# Fitting a minibinder to the helices of FlgN

The surface this binder covers on FlgN, a bacterial flagellar protein, is built from helices. It is rich in leucine, with polar and charged side chains scattered among the nonpolar ones.

The target sequence is MKSVRGEFVRKLGCLRLELQHLEESLRTNNLSGIEDQSRSIQDLLLDLVKQQRKLTRAEQLSLRPRFASLREDALHSLEVARRILDDSLEAMLVLVKSVQETSGYGRDAQGTSIMVDRKA

The starting design, a 71-residue minibinder, is MSAFERRLRRLERREEDEDDDEEEVEELRELFPEAIEIFENSDDGSRDLEFIFHLQSVMLGVVRVQKKRAR

The two are predicted to dock like this:
């Protein structure tokens, strides 16, 4: 029978591998890869949270060094995701304005014909 | 309930999409500052998994938004 700590460490290793794959998918803008790794990471995390509660305080403290590199990789990936999210929001706002102009919402919103104005 | 806990419950239920794109974007906006706060305040490492949960939730949301833009 494997110890709870041993099983936790094994799953942390799986999490580290998936985070490394996620970073590669982010660098290559591989959306299906980002989705696949994120779902795998979610499943691992749900399991790890349950197992972490079974660890003693001493065991939890002994495992902190293993989290340090995971945190740094995750932070870098979060910053890339923030940039992607900001770009997506900007594109969505442009699309909403375009739909309003073509769908006949009435022009009471912003009333801006952005592309036409740039010709002046 | 925090935006992280709401997102986590949705993912555990595997709800498919109730796709309101604006609601999804708002939820993602709330997750980012929560993740930064956890990162800055993780004194004993007990919240490291929670920080990685925020990252994962943001990534899935980003994928959904990007796929909808491609259509």
């Amino acid at each position: 029978m494997k110890s709870v700590r041993g099983e936790f460490v094994r799953k942390l290793g799986c999490l580290r591998l998936e985070l490394q794959h996620l970073e590669e998918s982010l660098r290559t803008n591989n959306l299906s890869g980002i989705e696949d790794q994120s779902r795998s990471i979610q499943d691992l995390l749900l399991d790890l949270v349950k197992q972490q509660r079974k660890l003693t305080r001493a065991e939890q403290l002994s495992l902190r060094p293993r989290f340090a590199s995971l945190r740094e990789d995750a932070l870098h990936s979060l910053e890339v995701a923030r940039r992607i999210l900001d770009d997506s929001l900007e594109a969505m706002l442009v699309l909403v304005k375009s739909v309003q102009e073509t769908s006949g919402y009435g022009r009471d919103a912003q009333g801006t014909s952005i592309m036409v104005d740039r010709k002046a | 309930m925090s935006a992280f806990e709401r997102r986590l419950r949705r993912l555990e239920r595997r709800e498919e999409d109730e796709d309101d794109d604006e609601e999804e974007v708002e939820e993602l906006r709330e997750l980012f500052p929560e993740a930064i706060e956890i990162f800055e305040n993780s004194d004993d490492g007990s919240r490291d998994l929670e920080f990685i949960f925020h990252l994962q939730s943001v990534m899935l949301g980003v994928v959904r938004v990007q796929k909808k833009r491609a259509r």

All structures here are computer models, and every effect on binding is predicted from them rather than measured. Edits always name binder residues, and each trial is built on the best design so far and compared with it.

## Trial 1: E12Q/D48G

These edits remove negative charges from the binder's first and third helices. The starting design has no reliable placement on FlgN, so neither old residue has a known partner. Is the variant a poorer binder?

No, it is predicted to be about equivalent. Its placement is just as uncertain, and the starting design stays.

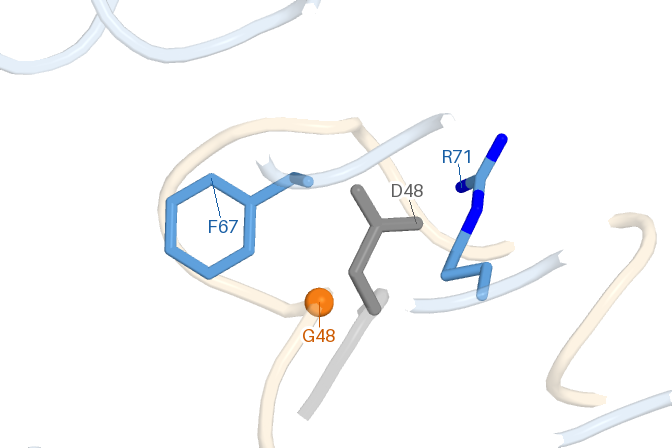
D48G near target F67 and R71, with the old side chain in gray, the new one in orange and target residues in blue. The close-ups each come from a single predicted structure, whose polar contacts are dashed; some don't hold up in repeat predictions, and the text doesn't count them.

## Trial 2: F53Y/L60M

F53 and L60 are nonpolar residues of the third helix, neither with established contacts. Would you tell me whether an added hydroxyl and a more flexible side chain improve affinity?

No, predicted affinity is steady. Y53 does rest against target L45, and M60 grazes target S38 and Q42, but these contacts bring no clear advantage. Neither edit is kept.

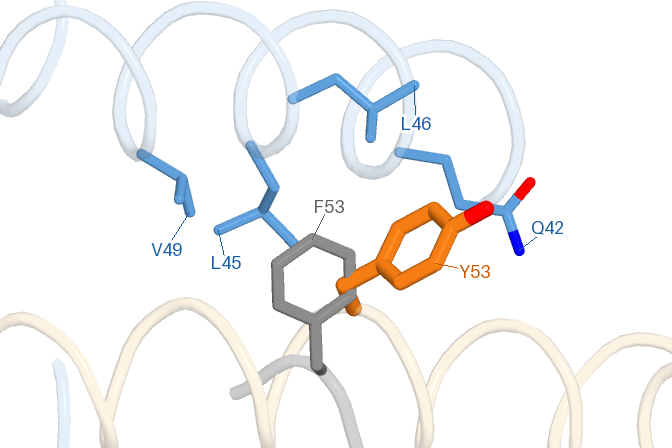
F53Y with target Q42, L45, L46 and V49.

## Trial 3: D48E/F53M

Again in the third helix, and again without known partners, an acid is lengthened and a ring becomes a flexible chain. Does binding go up, down or stay flat?

Flat, by prediction. The binder still has no settled position, and both edits are dropped.

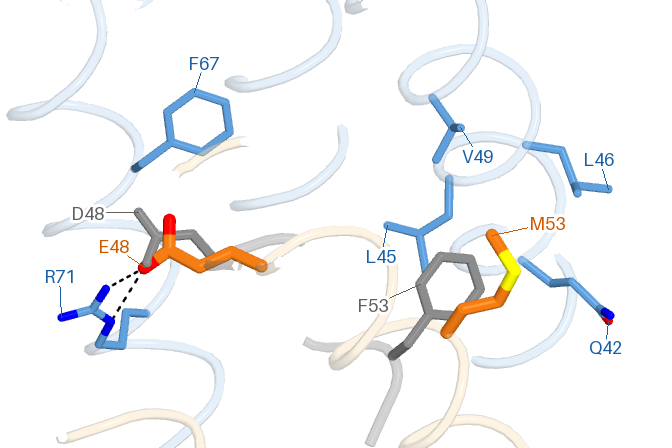
F53M and D48E with target Q42, L45, L46, V49, F67 and R71.

## Trial 4: L28K/K67M

The second helix gains a positive charge and the third loses one, at positions with no dependable contacts. Could we order this variant without worrying about losing binding?

No, binding is expected to drop, so we discard it. Neither design docks convincingly, which leaves no contacts to explain the loss.

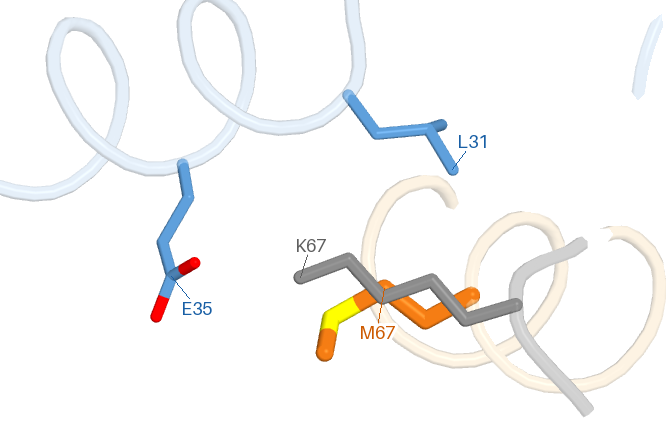
K67M with target L31 and E35.

## Trial 5: S42F/F53M

A small polar loop residue becomes aromatic, while the third helix gives up a ring. Neither has a known partner. How would you describe the change in predicted affinity?

It holds steady. The model still cannot place the binder reliably, and we keep the starting design.

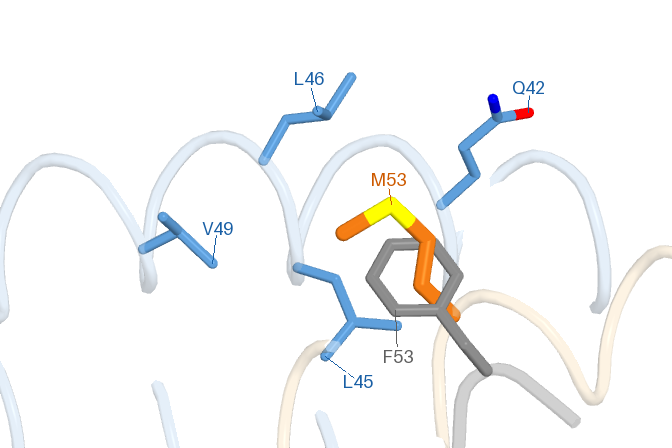
F53M with target Q42, L45, L46 and V49.

## Trial 6: A35V/L60I

Both edits introduce side chains that branch close to the backbone, in the second and third helices, where contacts remain undefined. Does this make a poorer binder?

No, the prediction is for a comparable one. No clear docking emerges, and the edits are set aside.

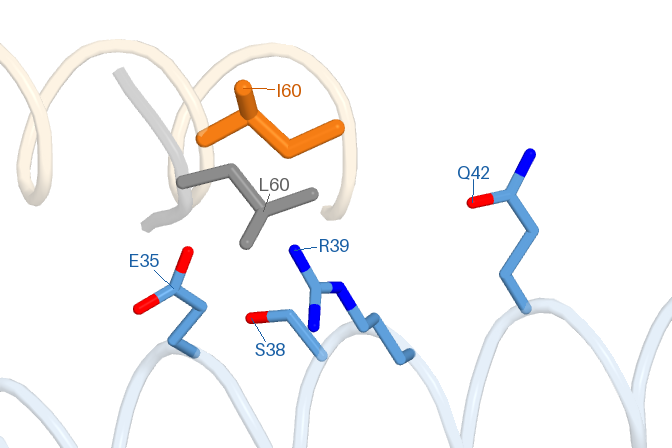
L60I with target E35, S38, R39 and Q42.

## Trial 7: R29P/R69Q

Two arginines without assigned partners are replaced, by proline in the second helix and glutamine in the third. Can you tell me whether affinity improves?

No, computed affinity stays level, and neither edit is kept. Proline usually disrupts a helix, but a design that already docks uncertainly may have little to lose.

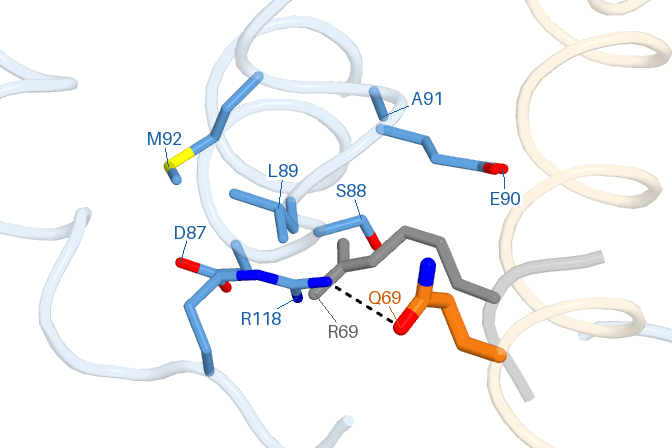
R69Q with target D87, S88, A91 and M92.

## Trial 8: L55F/Q56S

Of these neighbors in the third helix, one grows and the other shrinks. We have no trustworthy contacts for either. Up, down or flat?

Predicted binding is flat. The placement remains unresolved, and the starting design stands.

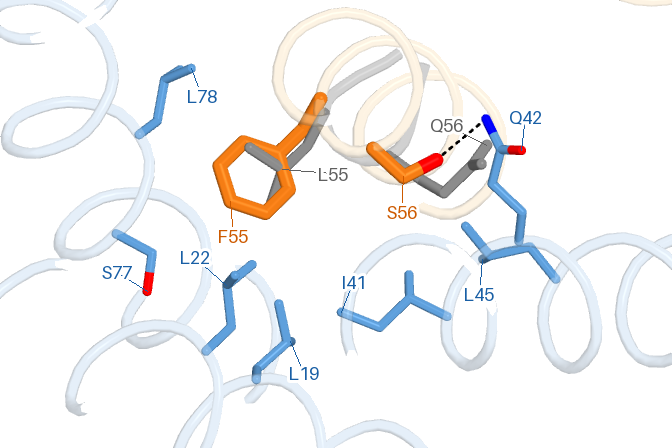
L55F and Q56S with target L19, L22, I41, Q42, L45, S77 and L78.

## Trial 9: L8I/V63A

A leucine in the first helix becomes its isomer, and a valine in the third is trimmed. Neither has established contacts. Can we order this without fear of weaker binding?

Yes, the model says binding should improve, and this becomes the best design so far. The binder now takes a definite position, with A63 against target I34 and I8 making no lasting contact. Alanine may let the helices approach more closely, and it favors helix formation more than valine does. Still, the edits arrive together, so neither can claim the gain alone.

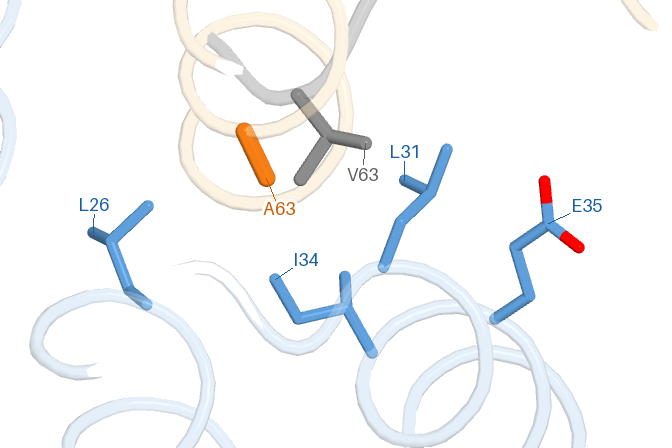
V63A with target L26, L31, I34 and E35.

## Trial 10: D48E/Q56H

In the third helix, D48 lies against target F67 and forms a salt bridge with target R71, while Q56 touches target I41. What happens to predicted affinity?

It barely moves, and the edits are not kept. E48 preserves the same contacts, suggesting that either acid serves. H56 still touches I41 and adds a hydrogen bond to target S38. Farther along, binder Q66 gains a hydrogen bond to the backbone of target L26, while binder V62 loses touch with that leucine. New hydrogen bonds need not bring a net gain.

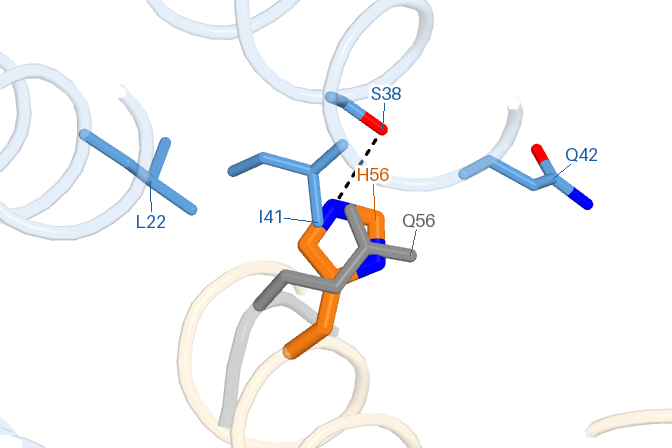
Q56H with target L22, S38, I41 and Q42.

## Trial 11: I52L/A70N

I52, in the third helix, nestles among target L15, L19 and L45. A70, near that helix's end, has no regular partner. Is this variant a poorer binder?

No, it is modelled as roughly equivalent, and we keep neither edit. L52 retains only L45, and N70 brushes target L31. Binder F53 picks up target V49, but binder M59 and V62 lose target E23 and L26, respectively. The gains and losses may simply cancel.

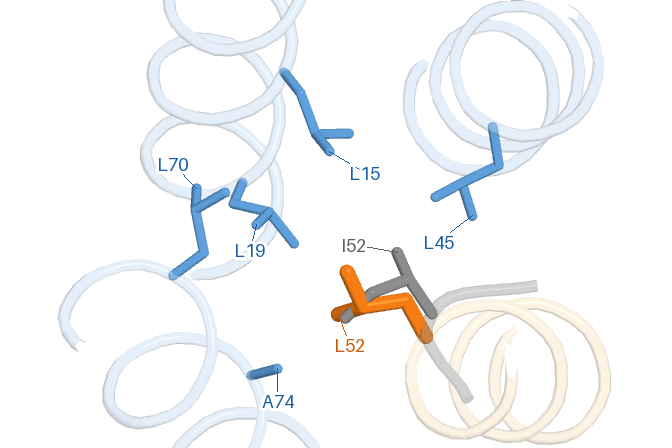
I52L with target L15, L19, L45, L70 and A74.

## Trial 12: E18T/A35L

E18 sits in a loop with no persistent target contact, and A35, in the second helix, only just reaches target L78. Would you say that affinity improves?

Yes, predicted affinity improves, and both edits are carried forward. L35 now sits properly against L78, while T18 makes no steady contact. Binder V25 also gains target L85, although binder I52 loses target L19. A longer nonpolar side chain plausibly fills a gap that alanine and, in trial 6, valine might not, but E18T could also contribute.

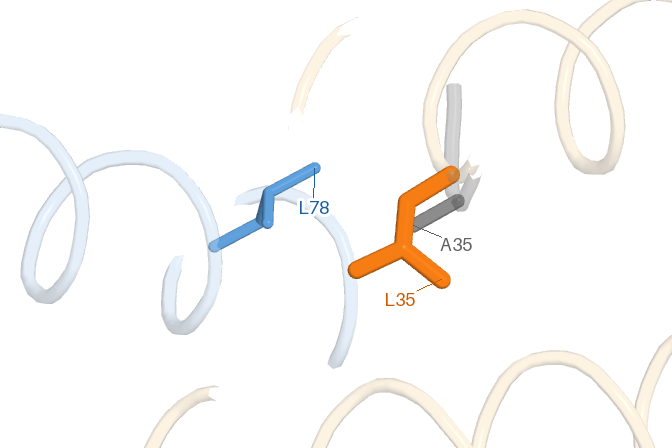
A35L with target L78.

## Trial 13: L28Q/A63F

L28, in the second helix, leans on target L85, and A63, in the third, meets target I34. One turns polar and the other bulky. Is binding headed up, down or nowhere?

Down, and steeply, in the prediction. The binder no longer docks reliably, and the variant is rejected. Glutamine is a poor partner for leucine, and phenylalanine may not fit where alanine does. Either could be responsible. Both readings agree with earlier trials, where L28K was part of a loss and V63A part of a gain.

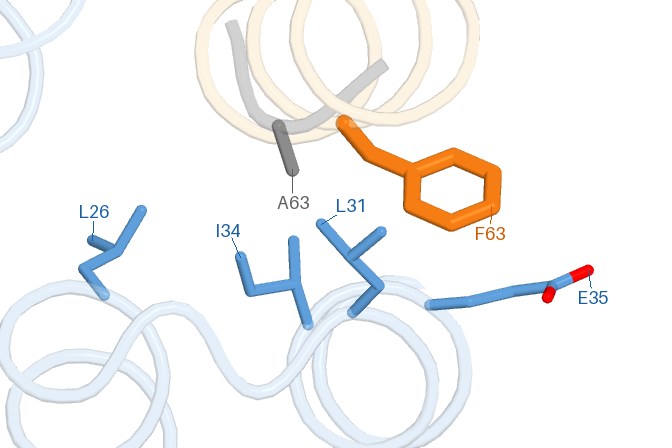
A63F with target L26, L31, I34 and E35.

## Trial 14: E15L/I52L

Binder E15 is a loop residue with no stable target contact. I52, in the third helix, currently touches target L15, L45 and L70. Could we order this pair without risking binding?

Yes, binding is predicted to improve greatly, and this is the new best design so far. L52 exchanges target L15 for L19 and keeps L45 and L70, while the binder's new L15 has no steady partner. In the second helix, I36 gains target L75, and F39 gains target A74 and L78. Meanwhile binder F51 loses target A74, and binder M59 loses target L22 and E23.

The binder appears to reseat, engaging its second helix more fully. Since I52L brought no gain alongside A70N in trial 11, its value may depend on the surrounding sequence, or E15L may be acting indirectly.

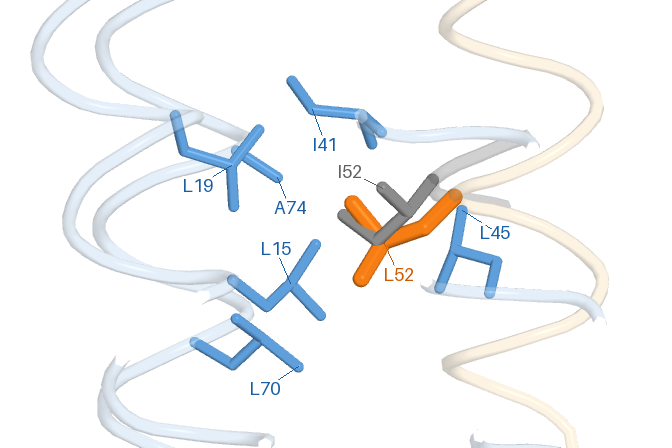
I52L with target L15, L19, I41, L45, L70 and A74.

## Trial 15: E26F/I36L

Both positions lie in the second helix, E26 against target L89 and I36 against target L75. How does predicted affinity change?

It falls sharply, and the edits are discarded. F26 still meets L89, but L36 only skims L75 and target R82. Binder F39 loses target L78, binder F53 loses target Q42, and binder S42 no longer lies against target R71. New backbone hydrogen bonds, from binder S42 to target R71 and binder G45 to target Q52, do not compensate. The packing seems to loosen, though we cannot tell which edit causes it.

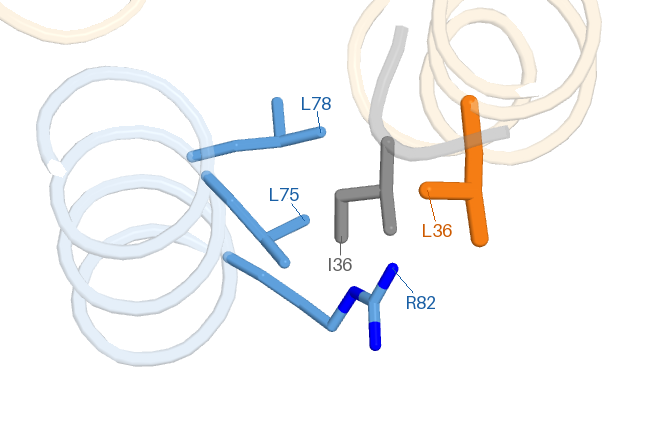
I36L with target L75, L78 and R82.

## Trial 16: D20V/K67R

D20 is a loop residue without a consistent partner. K67, in the third helix, lies along target L31 and forms a salt bridge with target E35. Do these edits make a poorer binder?

Yes, a far poorer one by prediction, and they are rejected. V20 reaches target M92, and R67 keeps the salt bridge but loses L31. Binder S42 also stops resting on target R71. Lysine may suit the nonpolar neighbor better, or the aspartate may support the start of the second helix. The contacts alone hardly explain so large a drop.

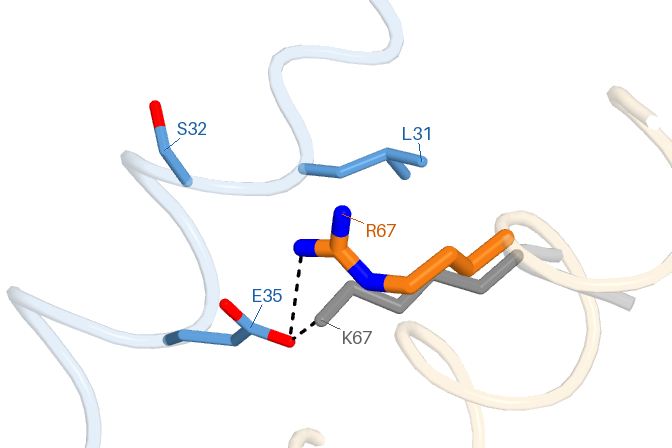
K67R with target L31, S32 and E35.

## What FlgN wants from a binder

The best design overall comes from trial 14 and carries L8I/E15L/E18T/A35L/I52L/V63A. It docks with confidence and is predicted to bind far better than the starting design.

Its sequence is MSAFERRIRRLERRLEDTDDDEEEVEELRELFPELIEIFENSDDGSRDLEFLFHLQSVMLGVARVQKKRAR

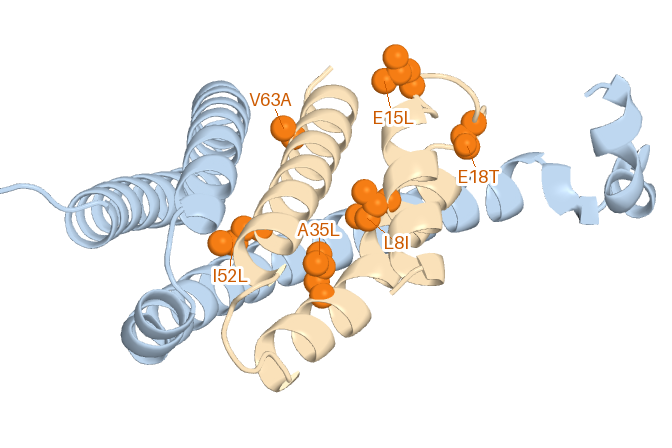
The final complex, with the target in pale blue, the binder in pale orange and side chains that differ from the start as orange spheres.

The predictions favor two helices presenting well-fitted nonpolar side chains. On the binder's second helix, V25, L28, F32, L35, I36 and F39 cover the target strip that includes L75, L78, L85 and L89. On the third, L49, L52 and F53 gather around target L45, L55 meets target A74 and L78, and the small A63 fits against target I34.

Polar partners complete the modelled interface. Binder R29, D44, D48 and K67 form salt bridges with target D86, R57, R71 and E35, respectively, and glutamate also serves at position 48. Binder Q56 and S57 hydrogen-bond to target S38 and Q42, while binder Q66 and R69 bond to target S88.

The predictions argue against polar residues at binder position 28, bulk at 63, and the pairs E26F/I36L and D20V/K67R, though each warning rests on paired edits. They favor preserving the packing of both helices over adding an isolated contact, and even a conservative swap needs checking in its own context.